Biochemist: The target is a rhodanese-related sulfurtransferase from Actinomycetes: MSDELPTIGRDELSDDAVILDVRADDQWSAGHAPGAVHIPFERLQARLIDLPTTPGPLPVTCGGGTKAGRAVAILRENGVDAVEIKGGMRGWKADGRPLVS

The starting binder is a nanobody: EVKLVESGGGLVQPGGSLRLSCAASGRIDSSYKVGWYRQTPGKQRDLVAGILDGGLLVYGDSVKGRFTISRDNTKNTVYLQMNSLKPEDTAVYYCAAIYHYPGTPDPTDYWGQGTQVTVSS

Predicted structure:
Amino acid sequence: MSDELPTIGRDELSDDAVILDVRADDQWSAGHAPGAVHIPFERLQARLIDLPTTPGPLPVTCGGGTKAGRAVAILRENGVDAVEIKGGMRGWKADGRPLVS
Amino acid sequence: EVKLVESGGGLVQPGGSLRLSCAASGRIDSSYKVGWYRQTPGKQRDLVAGILDGGLLVYGDSVKGRFTISRDNTKNTVYLQMNSLKPEDTAVYYCAAIYHYPGTPDPTDYWGQGTQVTVSS
Repeated sequence: MSDELPTIGRDELSDDAVILDVRADDQWSAGHAPGAVHIPFERLQARLIDLPTTPGPLPVTCGGGTKAGRAVAILRENGVDAVEIKGGMRGWKADGRPLVS
Repeated sequence: EVKLVESGGGLVQPGGSLRLSCAASGRIDSSYKVGWYRQTPGKQRDLVAGILDGGLLVYGDSVKGRFTISRDNTKNTVYLQMNSLKPEDTAVYYCAAIYHYPGTPDPTDYWGQGTQVTVSS
């Protein structure tokens, strides 16, 4: 049993990396990373075949709270290799990285 | 282009079983995620079962242990075995094949027309 969930630093991701964004609809619509796919956290189990294909573990983001880590746990419980993006979208924005809407 | 045709739906009593089939007219190889969704009026489509990258099987929480997804690549067909059916399983069941180009977020998806499953005494 693992008590530790994997993370990835924002500096390891290109601006257009394919990532999973589990934020609420209003946060997504207000601005998101250019390569993001949106599945709200509450819908994740119901939309698992909508997950994008990535060359390595699927990077997962939220606003900066606990949802991304919780999403990674759900994904890994279902056998999907996933990692949490440290600092979430708050960090992405603070880094000055591109946003689209 | 891929065309999907579902069959095997119908009326069944609670506790019964049905087997759904989804025949694909175009080639579906391992680059496609495939699965079954279901929808009741006024609700969004929810995943029932799927086969993801690398053959990974996933299930909706309410169907785990009762439903089994499988595929036969030689027949280009996806199956859903539904056992211990309950009235809440009543829905239109849709077969889906979803292709994601590597490195892009936008999928190309194909859906069947749906097959009705009704579980009622």

Where do they meet?

Structural biologist: Numbering each chain sequentially, without an antibody scheme, the nanobody covers the target's helical stretch from Arg43 to Asp50 and nearby loops. Its framework and all three CDR loops surround target Ile49. All structures and binding outcomes here are computed, not measured.

Biochemist: The first candidate has threonine in place of Asp53, valine in place of His100 and methionine in place of Pro105. The originals touch target Thr53, Leu51 and Pro52, and Gly35, respectively. Does this strengthen, weaken or preserve binding?

Structural biologist: Weakens it greatly, by this estimate. No reliable pose emerges, so I can't single out a cause. The start remains the working design.

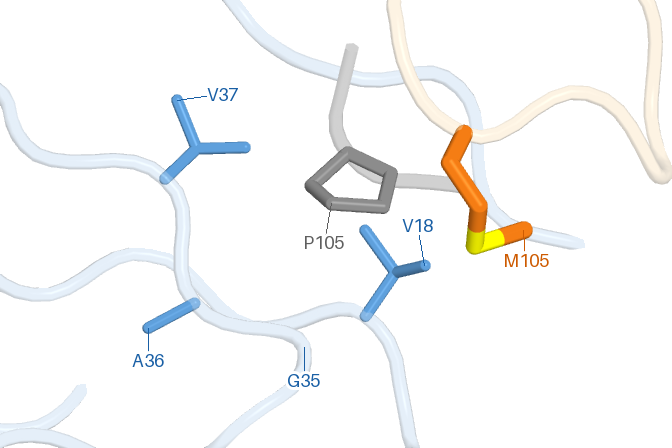
Methionine in place of Pro105, overlaid on the earlier pose near target Gly35 and Val37, with the old side chain gray, the new orange and the target blue. Each close-up shows one of several predicted models, with close polar atoms joined by dashes; only those that persist from model to model count as bonds in the text.

Biochemist: Next come isoleucine in place of Leu57, phenylalanine in place of Tyr59 and serine in place of Thr104. Leu57 has no lasting contact, Tyr59's backbone hydrogen-bonds to target Gln45, and Thr104 grazes target Val18. Is binding poorer?

Structural biologist: No, it is predicted to be stronger, and this becomes the working design. The backbone bond needs no tyrosine hydroxyl and survives, but the unchanged contacts don't explain the gain.

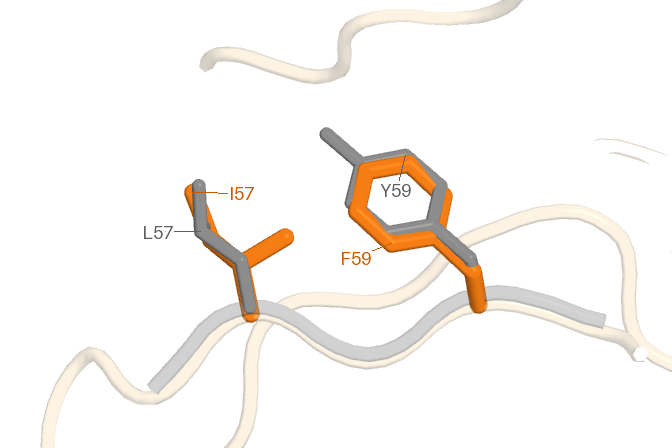
Phenylalanine in place of Tyr59 and isoleucine in place of Leu57.

Biochemist: Binder Leu52 rests against target Ile49, while His100 meets target Leu51 and Pro52. True or false: tryptophan in place of Leu52, with glutamine in place of His100, favors binding.

Structural biologist: False; predicted binding falls sharply, with no dependable pose. Tryptophan may crowd target Ile49, though losing the histidine could also matter.

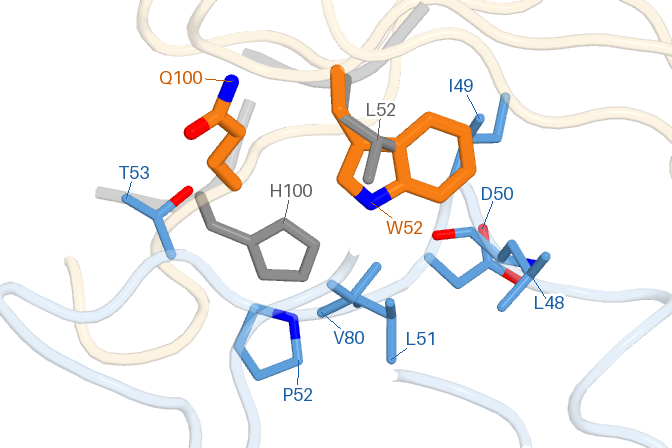
Tryptophan in place of Leu52 and glutamine in place of His100, overlaid on the earlier pose near target Ile49 and Pro52.

Biochemist: Take tyrosine in place of Val34, isoleucine in place of Leu52 and tryptophan in place of Gly103. Val34 brushes target Ile49, Leu52 packs against it, and Gly103 skims target Val18. Stronger or weaker?

Structural biologist: Weaker, the prediction suggests. Ile52 still meets target Ile49 and Trp103 reaches target Pro55, so lost contacts don't explain it. Position 34 usually faces a nanobody's core, where tyrosine may fit poorly.

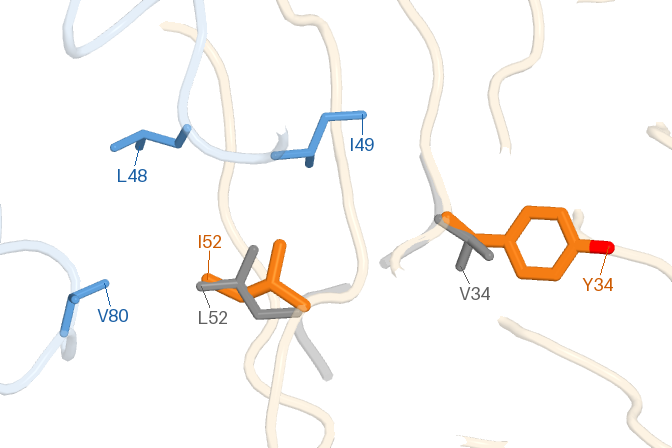
Isoleucine in place of Leu52 and tyrosine in place of Val34, near target Leu48, Ile49 and Val80.

Biochemist: Binder Lys33 lies against target Ile49 and hydrogen-bonds to Thr53 and Leu51's backbone. With glutamine in place of Lys33, leucine in place of Ile57 and tyrosine in place of Phe59, do we keep, gain or lose binding?

Structural biologist: We are expected to keep it, and the working design stands. Gln33 bonds to the backbone of target Ile49 and Leu51, perhaps offsetting the bonds that binder positions 33 and 53 lose to target Thr53. Contacts at the reverted positions are unchanged.

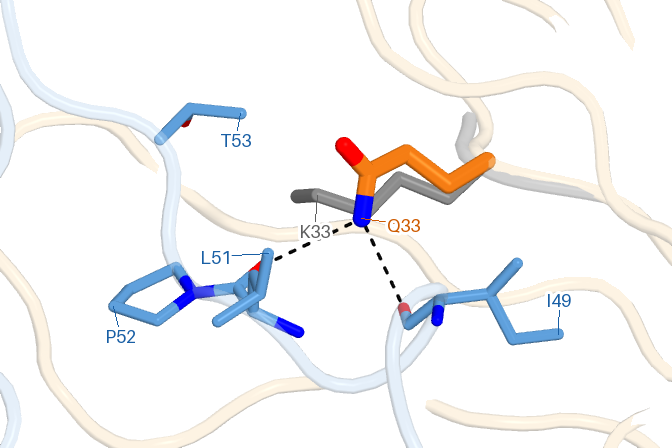
Glutamine in place of Lys33, near target Ile49, Leu51 and Thr53.

Biochemist: Would arginine in place of Lys33 and leucine in place of Val34, both beside target Ile49, be a step backward?

Structural biologist: Yes, modelled binding worsens. Arg33 keeps lysine's contacts and adds a bond to target Ile49's backbone, while Leu34 loses its faint contact. Extra bulk at either position may outweigh the added bond.

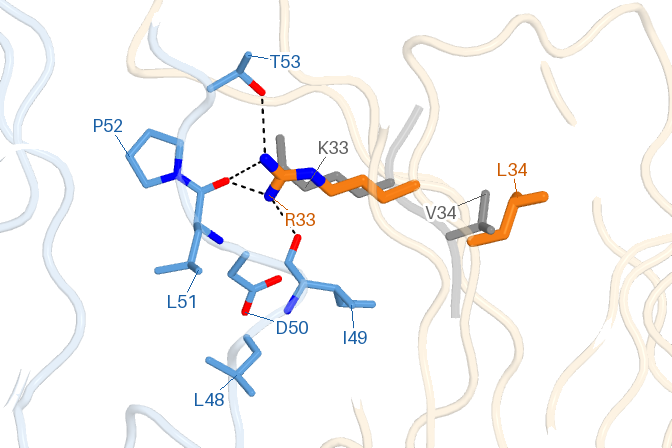
Arginine in place of Lys33 and leucine in place of Val34, near target Leu48 through Thr53.

Biochemist: Binder Gly35 only grazes target Ile49. What is your estimate for tyrosine in place of Gly35?

Structural biologist: Much weaker predicted binding, with no trustworthy pose. This lone substitution suggests that glycine's lack of a side chain leaves room for target Ile49.

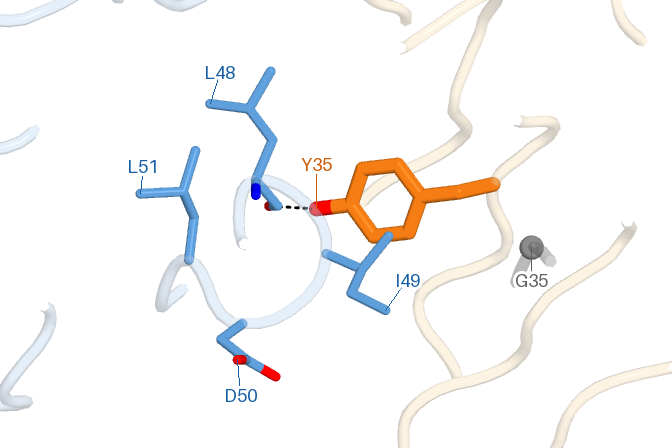
Tyrosine in place of binder Gly35, near target Leu48 through Leu51.

Biochemist: Binder Pro105 sits against the target's own Gly35. Is it true that threonine in place of Pro105 binds more poorly?

Structural biologist: Yes, as predicted here. Thr105 merely brushes target Pro34. Proline's rigid ring probably holds this part of CDR3 against the target loop better.

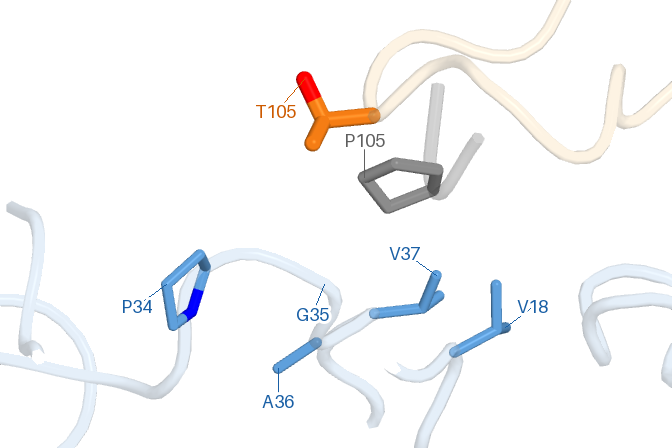
Threonine in place of Pro105, near target Pro34 and Gly35.

Biochemist: Now glutamate in place of Asp53, tryptophan in place of Phe59 and threonine in place of Ser104. The originals meet target Thr53, Gln45 and, faintly, Val18. True or false: this favors binding.

Structural biologist: False; computed binding declines. The hydrogen bonds at 53 and 59 persist, but position 53 stops packing against target Thr53, and binder Lys33 trades its bond with that threonine for one to target Ile49's backbone. The longer glutamate may unsettle this corner, though it isn't tested alone.

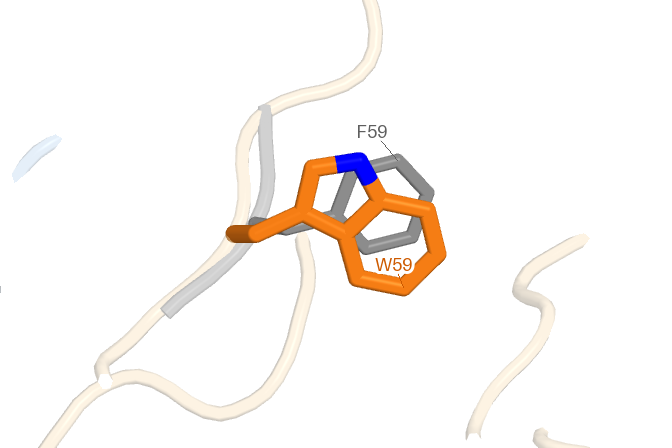
Tryptophan in place of Phe59.

Biochemist: Would histidine in place of Lys33, which touches target Ile49, Leu51 and Thr53, make a stronger or weaker candidate?

Structural biologist: Stronger, by prediction, and it joins the working design. His33 packs against all three and bonds to the backbone of the first two. Its compact polar ring seems to suit that exposed backbone, even though binder positions 33 and 53 both lose their bonds to target Thr53.

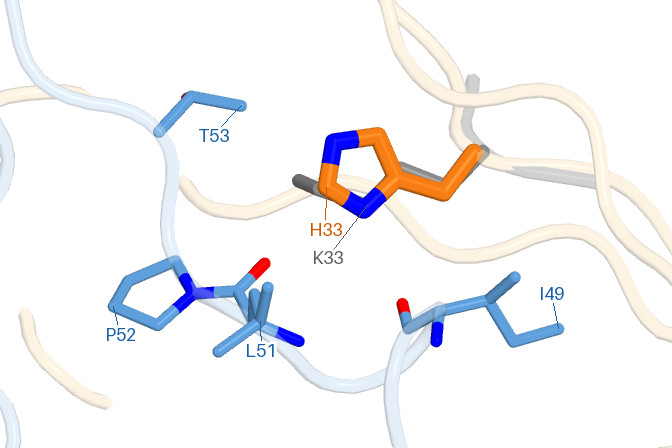
Histidine in place of Lys33, near target Ile49, Leu51 and Thr53.

Biochemist: Consider serine in place of His33, proline in place of Asp53 and tyrosine in place of Phe59. The first two originals lean on target Thr53, and the third bonds to target Gln45. Keep, gain or lose?

Structural biologist: Predicted to keep its binding, so the working design stays. Ser33 retains only packing against target Ile49, while Pro53 and Tyr59 preserve their contacts. Binder His100 may compensate by bonding to target Ile49's backbone and touching Asp50.

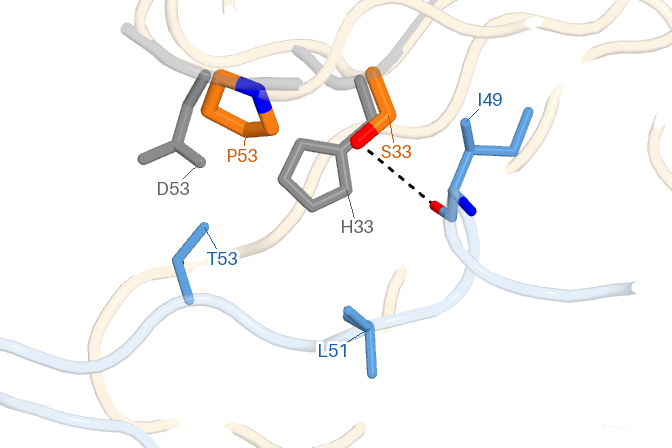
Serine in place of His33 and proline in place of Asp53, near target Ile49, Leu51 and Thr53.

Biochemist: Binder Val58 nestles against target Leu48. Would tyrosine in place of Val58 be a step backward?

Structural biologist: Yes, a large one in the prediction, leaving no convincing pose. This hydrophobic contact probably has room for valine but not a long aromatic side chain.

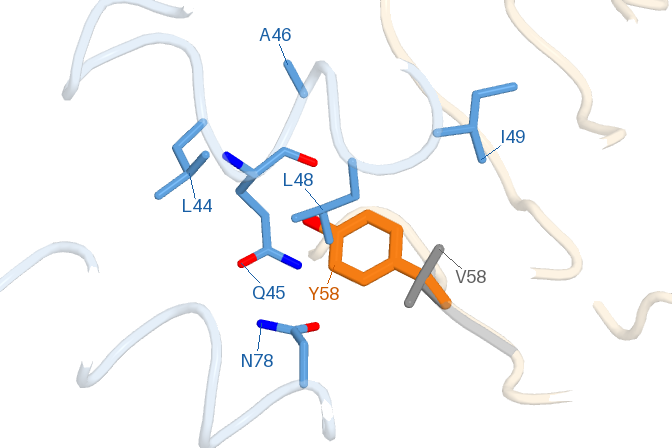
Tyrosine in place of Val58, overlaid on the earlier pose near target Gln45 and Leu48.

Biochemist: What do you estimate for tryptophan in place of Gly35 with isoleucine in place of Gly50? Both binder glycines lightly touch target Ile49.

Structural biologist: Far weaker expected binding, and no credible pose. Crowding around target Ile49 would fit the earlier tyrosine result, although position 50's share is unknown.

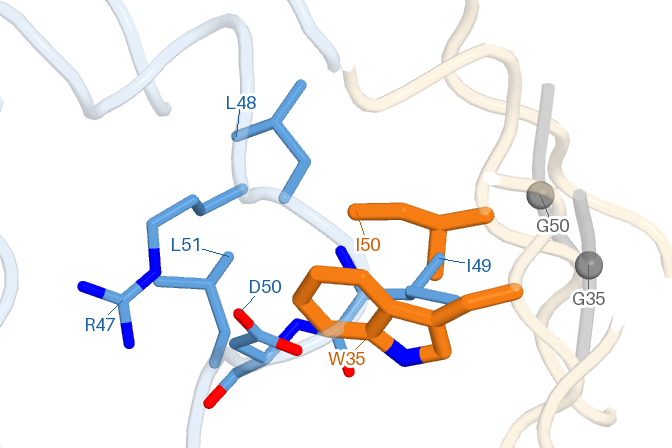
Tryptophan in place of Gly35 and isoleucine in place of Gly50, overlaid on the earlier pose near target Ile49.

Biochemist: Then tryptophan in place of Val34, phenylalanine in place of Leu56 and tryptophan in place of Pro105. Val34 skims target Ile49, Leu56 covers target Gly79 and Val80, and Pro105 meets target Gly35. Is binding poorer?

Structural biologist: Yes, far poorer as modelled. Neither tryptophan holds a contact, and Phe56 only grazes target Gly79. Binder His33, Gln44 and Asp53 also lose interactions, suggesting that the combined bulk shifts the interface.

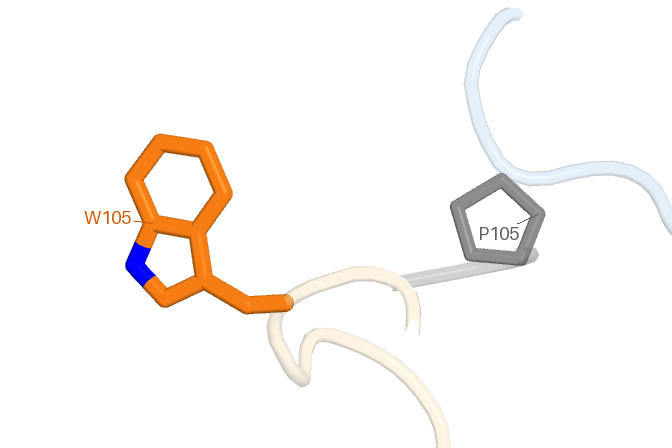
Tryptophan in place of Pro105, with the old binder overlaid on the new pose.

Biochemist: Binder His33 bonds to the target's backbone, Asp53 touches target Thr53, and Gly103 brushes target Asp16 and Val18. True or false: valine in place of His33, histidine in place of Asp53 and phenylalanine in place of Gly103 favor binding.

Structural biologist: False; they are predicted to disfavor it heavily, and the pose is uncertain. Valine's side chain cannot make histidine's hydrogen bonds, but neither did serine keep them, so valine's shape or the added rings may contribute.

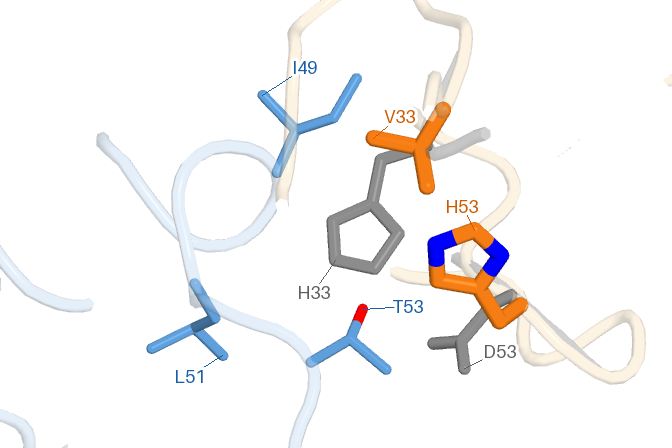
Valine in place of His33 and histidine in place of Asp53, near target Ile49, Leu51 and Thr53.

Biochemist: And serine in place of Asp53, beside target Thr53, with methionine in place of Gly103, beside target Asp16 and Val18? Stronger or weaker?

Structural biologist: Stronger, the prediction indicates, and both carry forward. Ser53 just brushes target Thr53, and Met103 skims target Val18, Pro34 and Gly35. Binder His100 gains a backbone-to-backbone bond with target Thr53, and Pro102 settles on target Val18 and Val37. This apparent shift of CDR3 may outweigh losing Pro105's packing and His33's bond to target Ile49. Neither substitution can be credited alone.

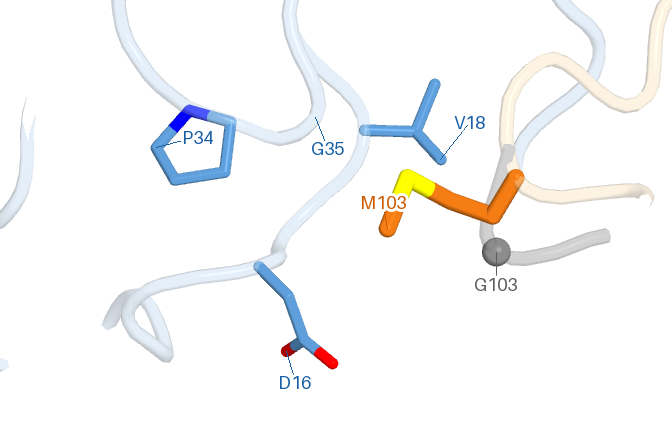
Methionine in place of Gly103, with the old binder overlaid on the new pose near target Val18, Pro34 and Gly35.

Biochemist: Which design is best overall?

Structural biologist: That one, with a confidently modelled interface and far better predicted binding than the start. It carries His33, Ser53, Ile57, Phe59, Met103 and Ser104: EVKLVESGGGLVQPGGSLRLSCAASGRIDSSYHVGWYRQTPGKQRDLVAGILSGGLIVFGDSVKGRFTISRDNTKNTVYLQMNSLKPEDTAVYYCAAIYHYPMSPDPTDYWGQGTQVTVSS

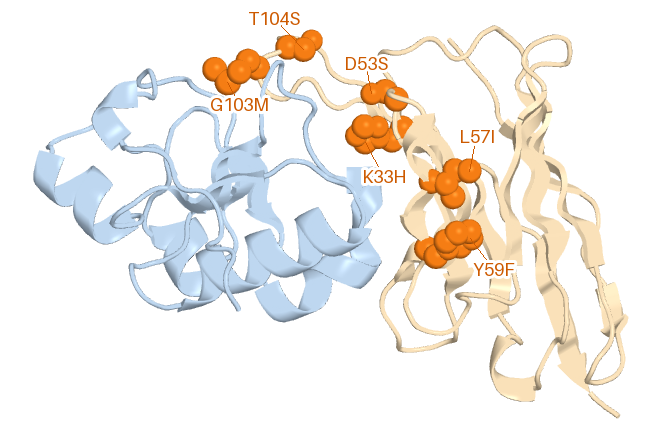
The final complex, target pale blue and binder pale orange, with side chains that differ from the start as orange spheres.

Biochemist: So what does this target want from a binder?

Structural biologist: The predictions favor enclosing target Ile49 with rings and aliphatic side chains: binder His33, Tyr37, Leu47, Leu52 and Ile98. Modest hydrophobic residues extend the patch, Val58 against target Leu48 and Leu56 against target Gly79 and Val80, while Pro102 covers target Val18, Val37 and Pro52.

Around that, they favor polar partners: Gln44 and acidic Asp46 for target Arg43, Tyr37 for target Asp50, and histidine at 33 for target Leu51's backbone. Binder positions 45, 47, 59 and 100 bond through their own backbones.

They argue against large aromatics at binder positions 35 and 58 and, less directly, against extra bulk at 34, 50 and 52. A small residue that scarcely contacts the target may be providing the space it needs.